# Fitting a minibinder around a glutaredoxin's loop leucine

A leucine sits on a loop of our target, a glutaredoxin domain-containing protein from Lophotrochozoa. With aromatic rings and an aspartate nearby, it belongs to a surface that offers a binder both greasy and charged contacts.

Target sequence: MASAIPFVDYKIKQRKVLLFSKTFSPESSMVKSILSQYSLSDKDYEIVEIEKRQDCVQIENYFQFLCLDDSRAVPQLFIDGHYIGGAKQINLLQKSGELKRILKEAHALD

Starting minibinder, 85 residues: NDDNEGFTPEEIAQLEKEFQEAFKEAKELNKEADPLDPKLRELMQPLKDAVTAYPKSKAAKKKLRALEATRAAIADIKKYMEENQ

This is the structural model for those sequences.
Amino acid sequence: MASAIPFVDYKIKQRKVLLFSKTFSPESSMVKSILSQYSLSDKDYEIVEIEKRQDCVQIENYFQFLCLDDSRAVPQLFIDGHYIGGAKQINLLQKSGELKRILKEAHALD
Amino acid sequence: NDDNEGFTPEEIAQLEKEFQEAFKEAKELNKEADPLDPKLRELMQPLKDAVTAYPKSKAAKKKLRALEATRAAIADIKKYMEENQ
């Protein structure tokens, strides 16, 4: 747990939009496709692939606290330092128009 | 620099037990929360911040403050849910 916390905290603070992902995850790919519709700049948006990291398990363990969920799954989306959701939540937010509103509030769509 | 200053081993054990109970309750609230309700998302963020402060803290005093914040956030969410669901 301890070694992964500073890395995860740094990444979610460093970018307006941060996606934790695994390269071959179908759910991660779906979320990447959703986010690609917004033409987010590289300055504002970063994808962190975790599957080959030595601290992957520790990152997933930390997600349980950040996400209040036992699943430890990817993808996990953070906007403006706040947890937004995993694949199911992001899809619901996209369909409702709420994801666009959240991105606008974070100034990620200007 | 004594992380456990002012706490007995029994108090540290009780603190951990109470945090695990609050953490379990927080996870249950998150499962019940409507992800499309913007007010619940707003209320859930302080809960998530408080819960994550616990494993980030070394000092028992800071862990206690994280537990207290977790409980306060749980109470706010429960009040909102009782009044609006």

All structures and outcomes here come from a model's predictions, and none has been measured in an experiment.

That leucine is the target's L68. In the starting design, binder helix 1 meets it with F23, A26, K27 and N30, and helix 2 with L47, K48 and V51. Binder F19, T52 and P55 help cover the target's F65. Binder K27, R41 and K56 form salt bridges with target D70, E98 and D9, respectively.

Each round mutates the parent, the best design so far. Mutations carry forward only when the variant outperforms it.

## Round 1: F19T/K48L/T52L

Predicted affinity falls sharply with F19T/K48L/T52L. In the parent, binder F19 rests against target F65, K48 against target L68 and Y83, and T52 against target Y62, F65 and L66. The variant gives up a ring, a charge and a hydroxyl at those sites. It cannot be placed reliably on the target, so there are no new contacts to identify the culprit.

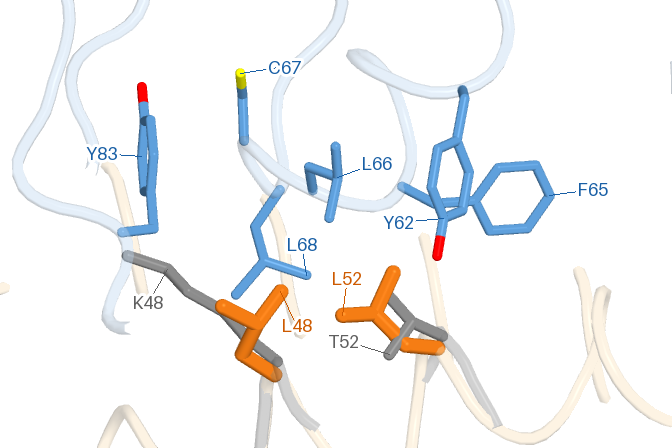
Binder T52L and K48L, with old side chains in gray and new ones in orange, beside target Y62, F65, L68 and Y83 in blue. Dashes in these pictures mark polar contacts in a single prediction; the text goes by what most predictions agree on, which may be fewer bonds.

## Round 2: A26Y/L36V

A26Y/L36V is predicted to impair binding severely. Binder A26 originally touches target L68, while L36, in a binder loop, touches target L92. Tyrosine may be too bulky for the alanine's space, but the variant has no dependable binding geometry to confirm this.

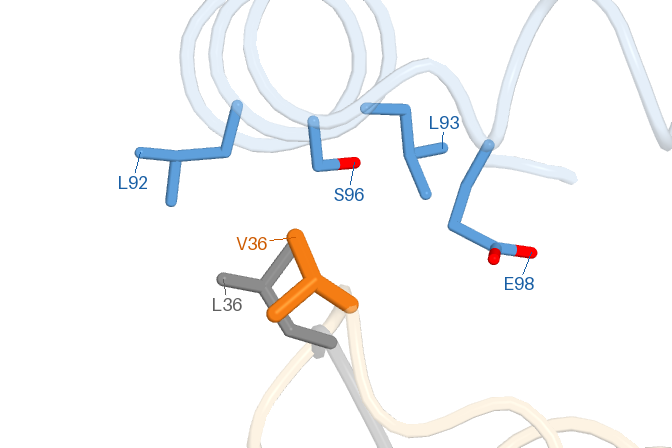
Binder L36V near target L92, L93, S96 and E98.

## Round 3: F23A/Q45K

With F23A/Q45K, the modelled interaction gets much weaker. The parent's F23 spans target Q64, F65 and L68, and its Q45 lies against target H82. Alanine removes a broad hydrophobic surface and lysine adds a charge. Either could matter, and the resulting complex is too uncertain to interpret.

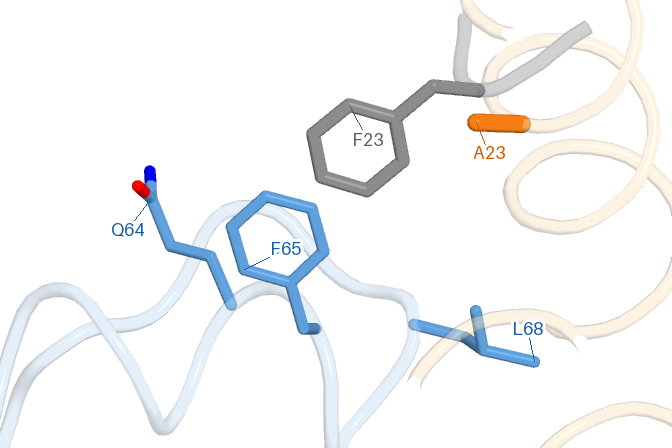
Binder F23A facing target Q64, F65 and L68.

## Round 4: Q45L/T52M/K56Y

Q45L/T52M/K56Y badly underperforms in silico. These helix 2 positions originally meet target H82, the patch around target F65, and target I5 and D9, respectively. Tyrosine cannot reproduce lysine's salt bridge to D9, a plausible cost, though no trustworthy arrangement emerges for the variant.

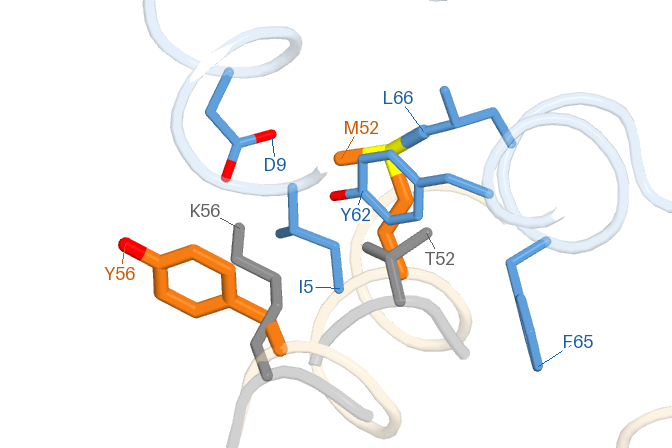
Binder K56Y and T52M with target I5, D9, Y62, F65 and L66.

## Round 5: F23L/L36A/K48R

Predicted affinity rises sharply with F23L/L36A/K48R, and this variant becomes the parent. Binder R48 keeps lysine's contact with target Y83 and trades the L68 contact for a hydrogen bond to the target's C67 backbone. Arginine plausibly suits this spot because its flat tip can both lie against a ring and donate hydrogen bonds.

Binder L23 now touches only target F65, while A36 leaves target L92 and grazes L93, S96 and E98. Elsewhere, binder K27 gains a hydrogen bond to target Q64, and binder P35 reaches target Q89. The smaller side chains may let the binder settle differently, but no single mutation can take the credit.

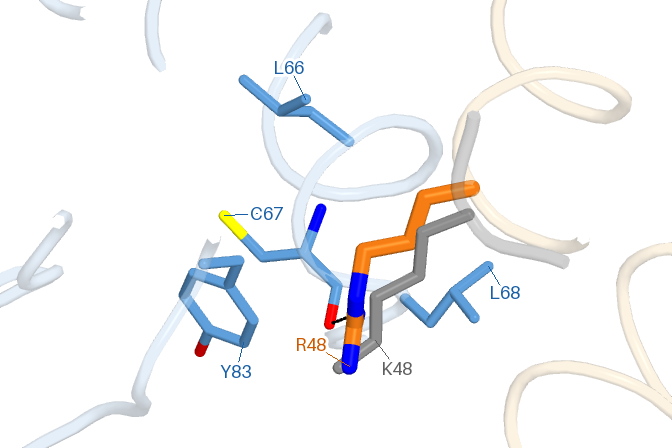
Binder K48R beside target L66, C67, L68 and Y83.

## Round 6: F19K/R41M

F19K/R41M is predicted to impair binding. Binder F19 had touched target F65, and R41 had lain against target I102 while pairing with E98. Neither replacement holds a consistent contact, and binder P35 and Q45 also let go of target L92 and H82, respectively. Losing the salt bridge is one likely cost.

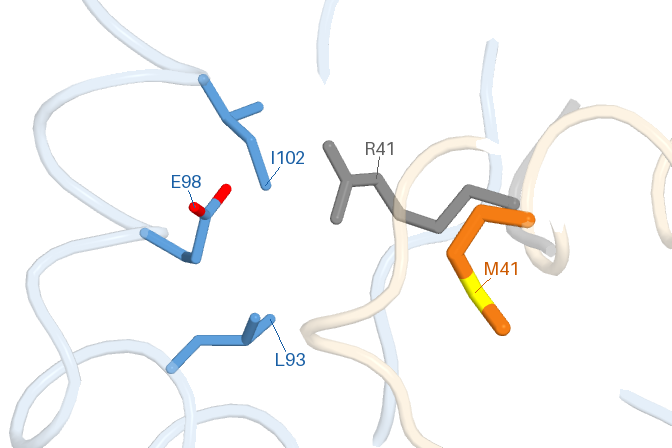
Binder R41M near target L93, E98 and I102.

## Round 7: N30I/R48M

The modelled interaction gets weaker with N30I/R48M. Binder I30 still touches target L68, and M48 touches target L68 and Y83. However, neither side chain can make the parent's hydrogen bonds, from N30 to the target's L68 backbone and from R48 to its C67 backbone. Hydrophobic contact alone seems a poor substitute along this exposed stretch.

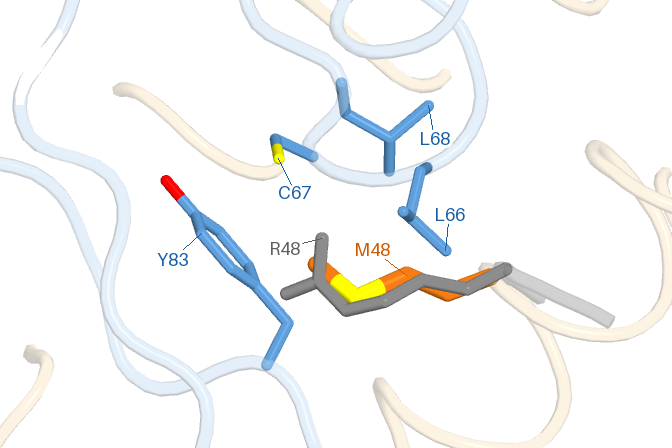
Binder R48M alongside target C67, L68 and Y83.

## Round 8: L23V/N30Y/K56R

L23V/N30Y/K56R underperforms by a wide margin in silico. Valine shortens the side chain facing target F65, tyrosine replaces a compact hydrogen bonder at target L68, and arginine preserves the charge facing target D9. Crowding at binder position 30 is a reasonable guess, but the variant's placement is too uncertain to check it.

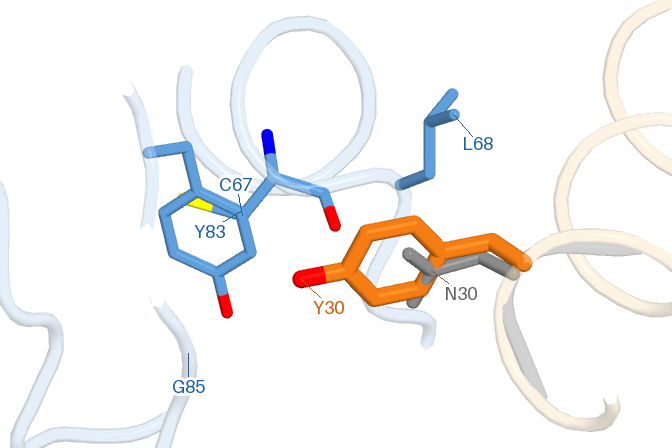
Binder N30Y, laid onto the parent's pose, near target C67, L68, Y83 and G85.

## Round 9: P35L/T52A/K58P

With P35L/T52A/K58P, predicted affinity falls. The binder's loop residue P35 fits against target Q89, L92 and L93, whereas leucine retains only Q89. Binder A52 merely skims target Y62, F65 and L66, where threonine sat snugly. Both losses may contribute, despite a new contact between binder R48 and target L68. Binder position 58 has no lasting contact before or after.

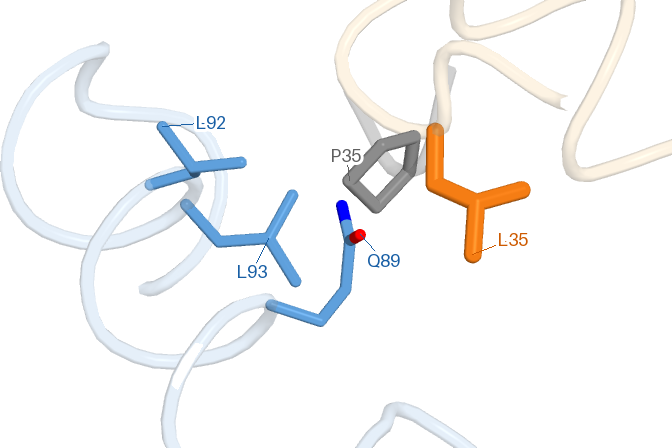
Binder P35L with target Q89, L92 and L93.

## Round 10: L23Y/V51W/P55S

L23Y/V51W/P55S makes the modelled interaction far weaker. Binder W51 keeps valine's contacts with target F65 and L68 and adds a hydrogen bond to the F65 backbone. Yet that ring loses other neighbours: binder Y23 switches to target L68, binder S55 only brushes it, and binder F19 disengages. Binder K27 also loses target Q64. The added bulk may disturb the fit more than new hydrogen bonds can repay.

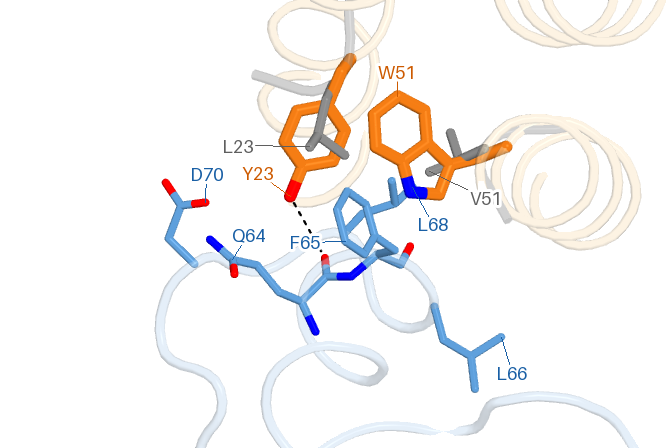
Binder L23Y and V51W around target Q64, F65, L66 and L68.

## Round 11: R41W/K56M

Predicted affinity falls steeply with R41W/K56M. The salt bridges to target E98 and D9 both disappear. Binder M56 still touches target I5, but W41 leaves E98 and I102 for a glancing contact with target I84. Contacts with target Q64 and Q89 go too. Together with round 6, this suggests that the acidic sites favor positively charged partners.

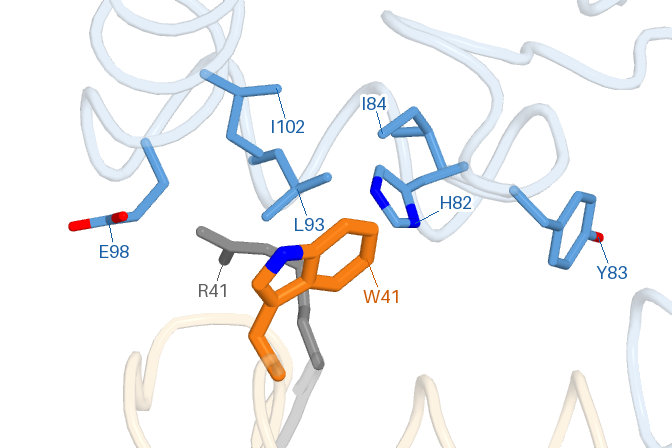
Binder R41W near target I84, L93, E98 and I102.

## Round 12: E32Q/R48M

E32Q/R48M underperforms the parent in silico. Binder position 32 makes no persistent contact in either form, which points toward R48M without isolating it. As in round 7, methionine lies against target L68 and Y83 but lacks arginine's charge and its hydrogen bond to the target's C67 backbone.

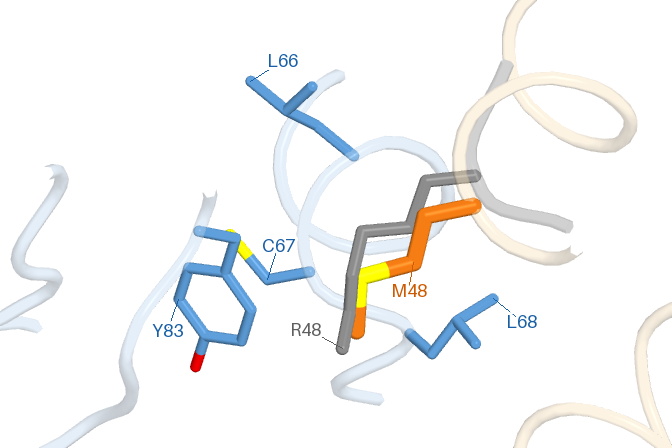
Binder R48M with target L66, C67, L68 and Y83.

## Round 13: L23A/K27V/A36K

L23A/K27V/A36K leaves predicted affinity about the same, so the parent stays. Binder A23 loses target F65. V27 retains contact with target L68 and D70 but drops the D70 salt bridge and Q64 hydrogen bond. Meanwhile, binder K36 settles against target S96, and binder R48 swaps its C67 hydrogen bond for contact with target L68. The contacts do not readily explain why these losses cost so little.

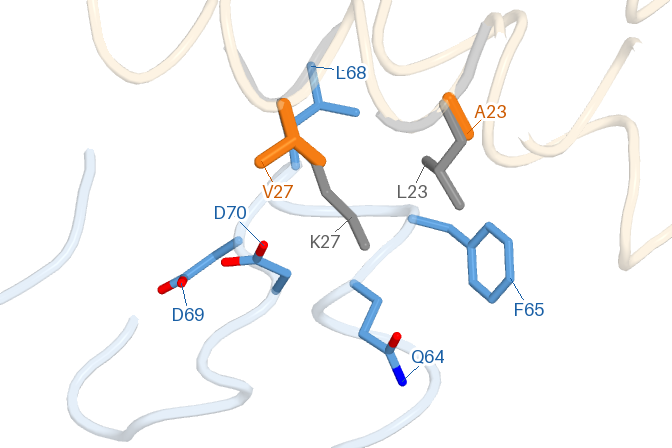
Binder K27V and L23A facing target Q64, F65, L68 and D70.

## Round 14: K27M/P38A/R41K

K27M/P38A/R41K is predicted to impair binding. Binder M27 loses the same polar links as valine did in round 13, so the other mutations look more suspect. A38 gives up proline's faint contact with target E98. K41, although positive, fails to keep the E98 salt bridge and only grazes target L93. Binder P35 also comes away from target Q89, L92 and L93.

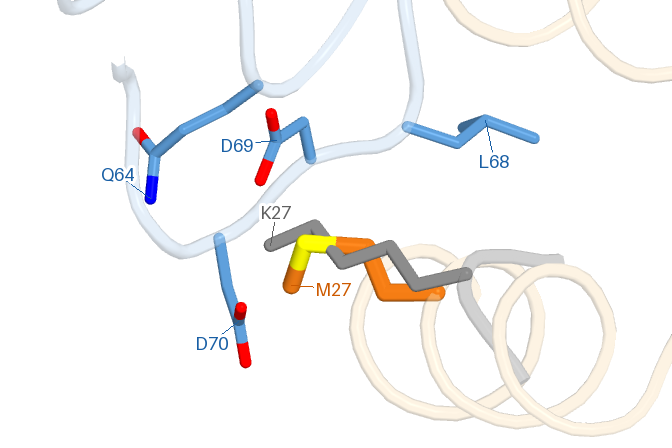
Binder K27M beside target Q64, L68, D69 and D70.

## Round 15: A26W/N30S

With A26W/N30S, the modelled interaction weakens greatly. Binder S30 no longer reaches target L68, although W26 keeps alanine's contact there and forms its own hydrogen bond to that backbone. Other hydrogen bonds appear, but binder L23 loses target F65 and binder K27 loses target Q64. As in round 2, a large ring at position 26 may displace helix 1.

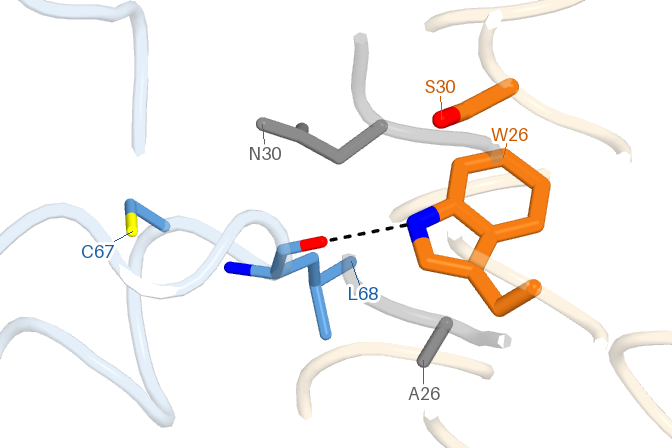
Binder A26W and N30S next to target C67 and L68.

## Round 16: K27R/N30M/A36H

Predicted affinity falls with K27R/N30M/A36H. Binder R27 bonds to the target's Q64 backbone but lacks the D70 salt bridge. M30 touches target L68 and Y83 without asparagine's hydrogen bond. H36 bonds to target S96 and presses against E98, while binder P35 loses target L92 and L93 and binder R41 loses packing with E98. The new contacts seem to come at the expense of existing ones.

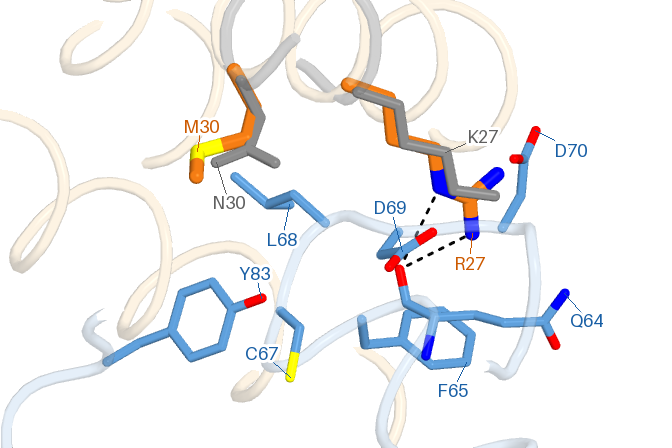
Binder K27R and N30M with target Q64, L68, D70 and Y83.

## Round 17: K31R/P55V

K31R/P55V is predicted to improve binding, and both mutations carry forward. Binder V55 touches target F65 as proline did, while R31 loses lysine's salt bridge to target D70. Binder Q45 gains a hydrogen bond to the target's Y83 backbone, binder R48 picks up target L68, and binder F19 leaves F65. Replacing a helical proline may help helix 2 seat itself, though the two mutations are not tested separately.

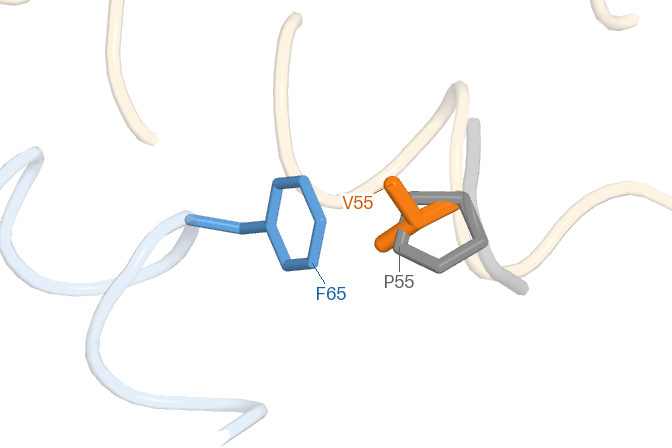
Binder P55V beside target F65.

## What this target wants from a binder

The best design is the round 17 variant, F23L/K31R/L36A/K48R/P55V relative to the start. It far outperforms the starting design in silico, and its interface is predicted with confidence.

Final sequence: NDDNEGFTPEEIAQLEKEFQEALKEAKELNREADPADPKLRELMQPLRDAVTAYVKSKAAKKKLRALEATRAAIADIKKYMEENQ

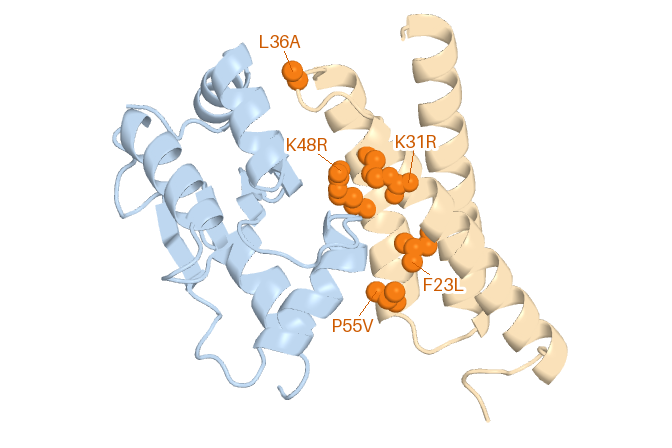
The final complex, with the target in pale blue, the binder in pale orange and side chains that differ from the start as orange spheres.

The predictions favor small to medium side chains around the target's F65 and L68. Binder L23, A26, L47, V51, T52 and V55 cover that patch, while P35 fits a second one at target Q89, L92 and L93.

They also favor polar partners near the target's backbone: asparagine at binder position 30 for L68, and glutamine at 45 for Y83. Arginine is preferred at 48, against target L68 and Y83, although its C67 hydrogen bond is absent from the final design. Binder R41 and K56 supply positive charge for target E98 and D9. The salt bridges to target D70 appear more dispensable.

The predictions disfavor large aromatics at binder positions 26, 30 and 51, methionine at 48, and neutral replacements at 41 and 56. Because every round combines mutations, these preferences are inferences. Across them, an extra hydrogen bond seems to offer little when the surrounding fit is lost.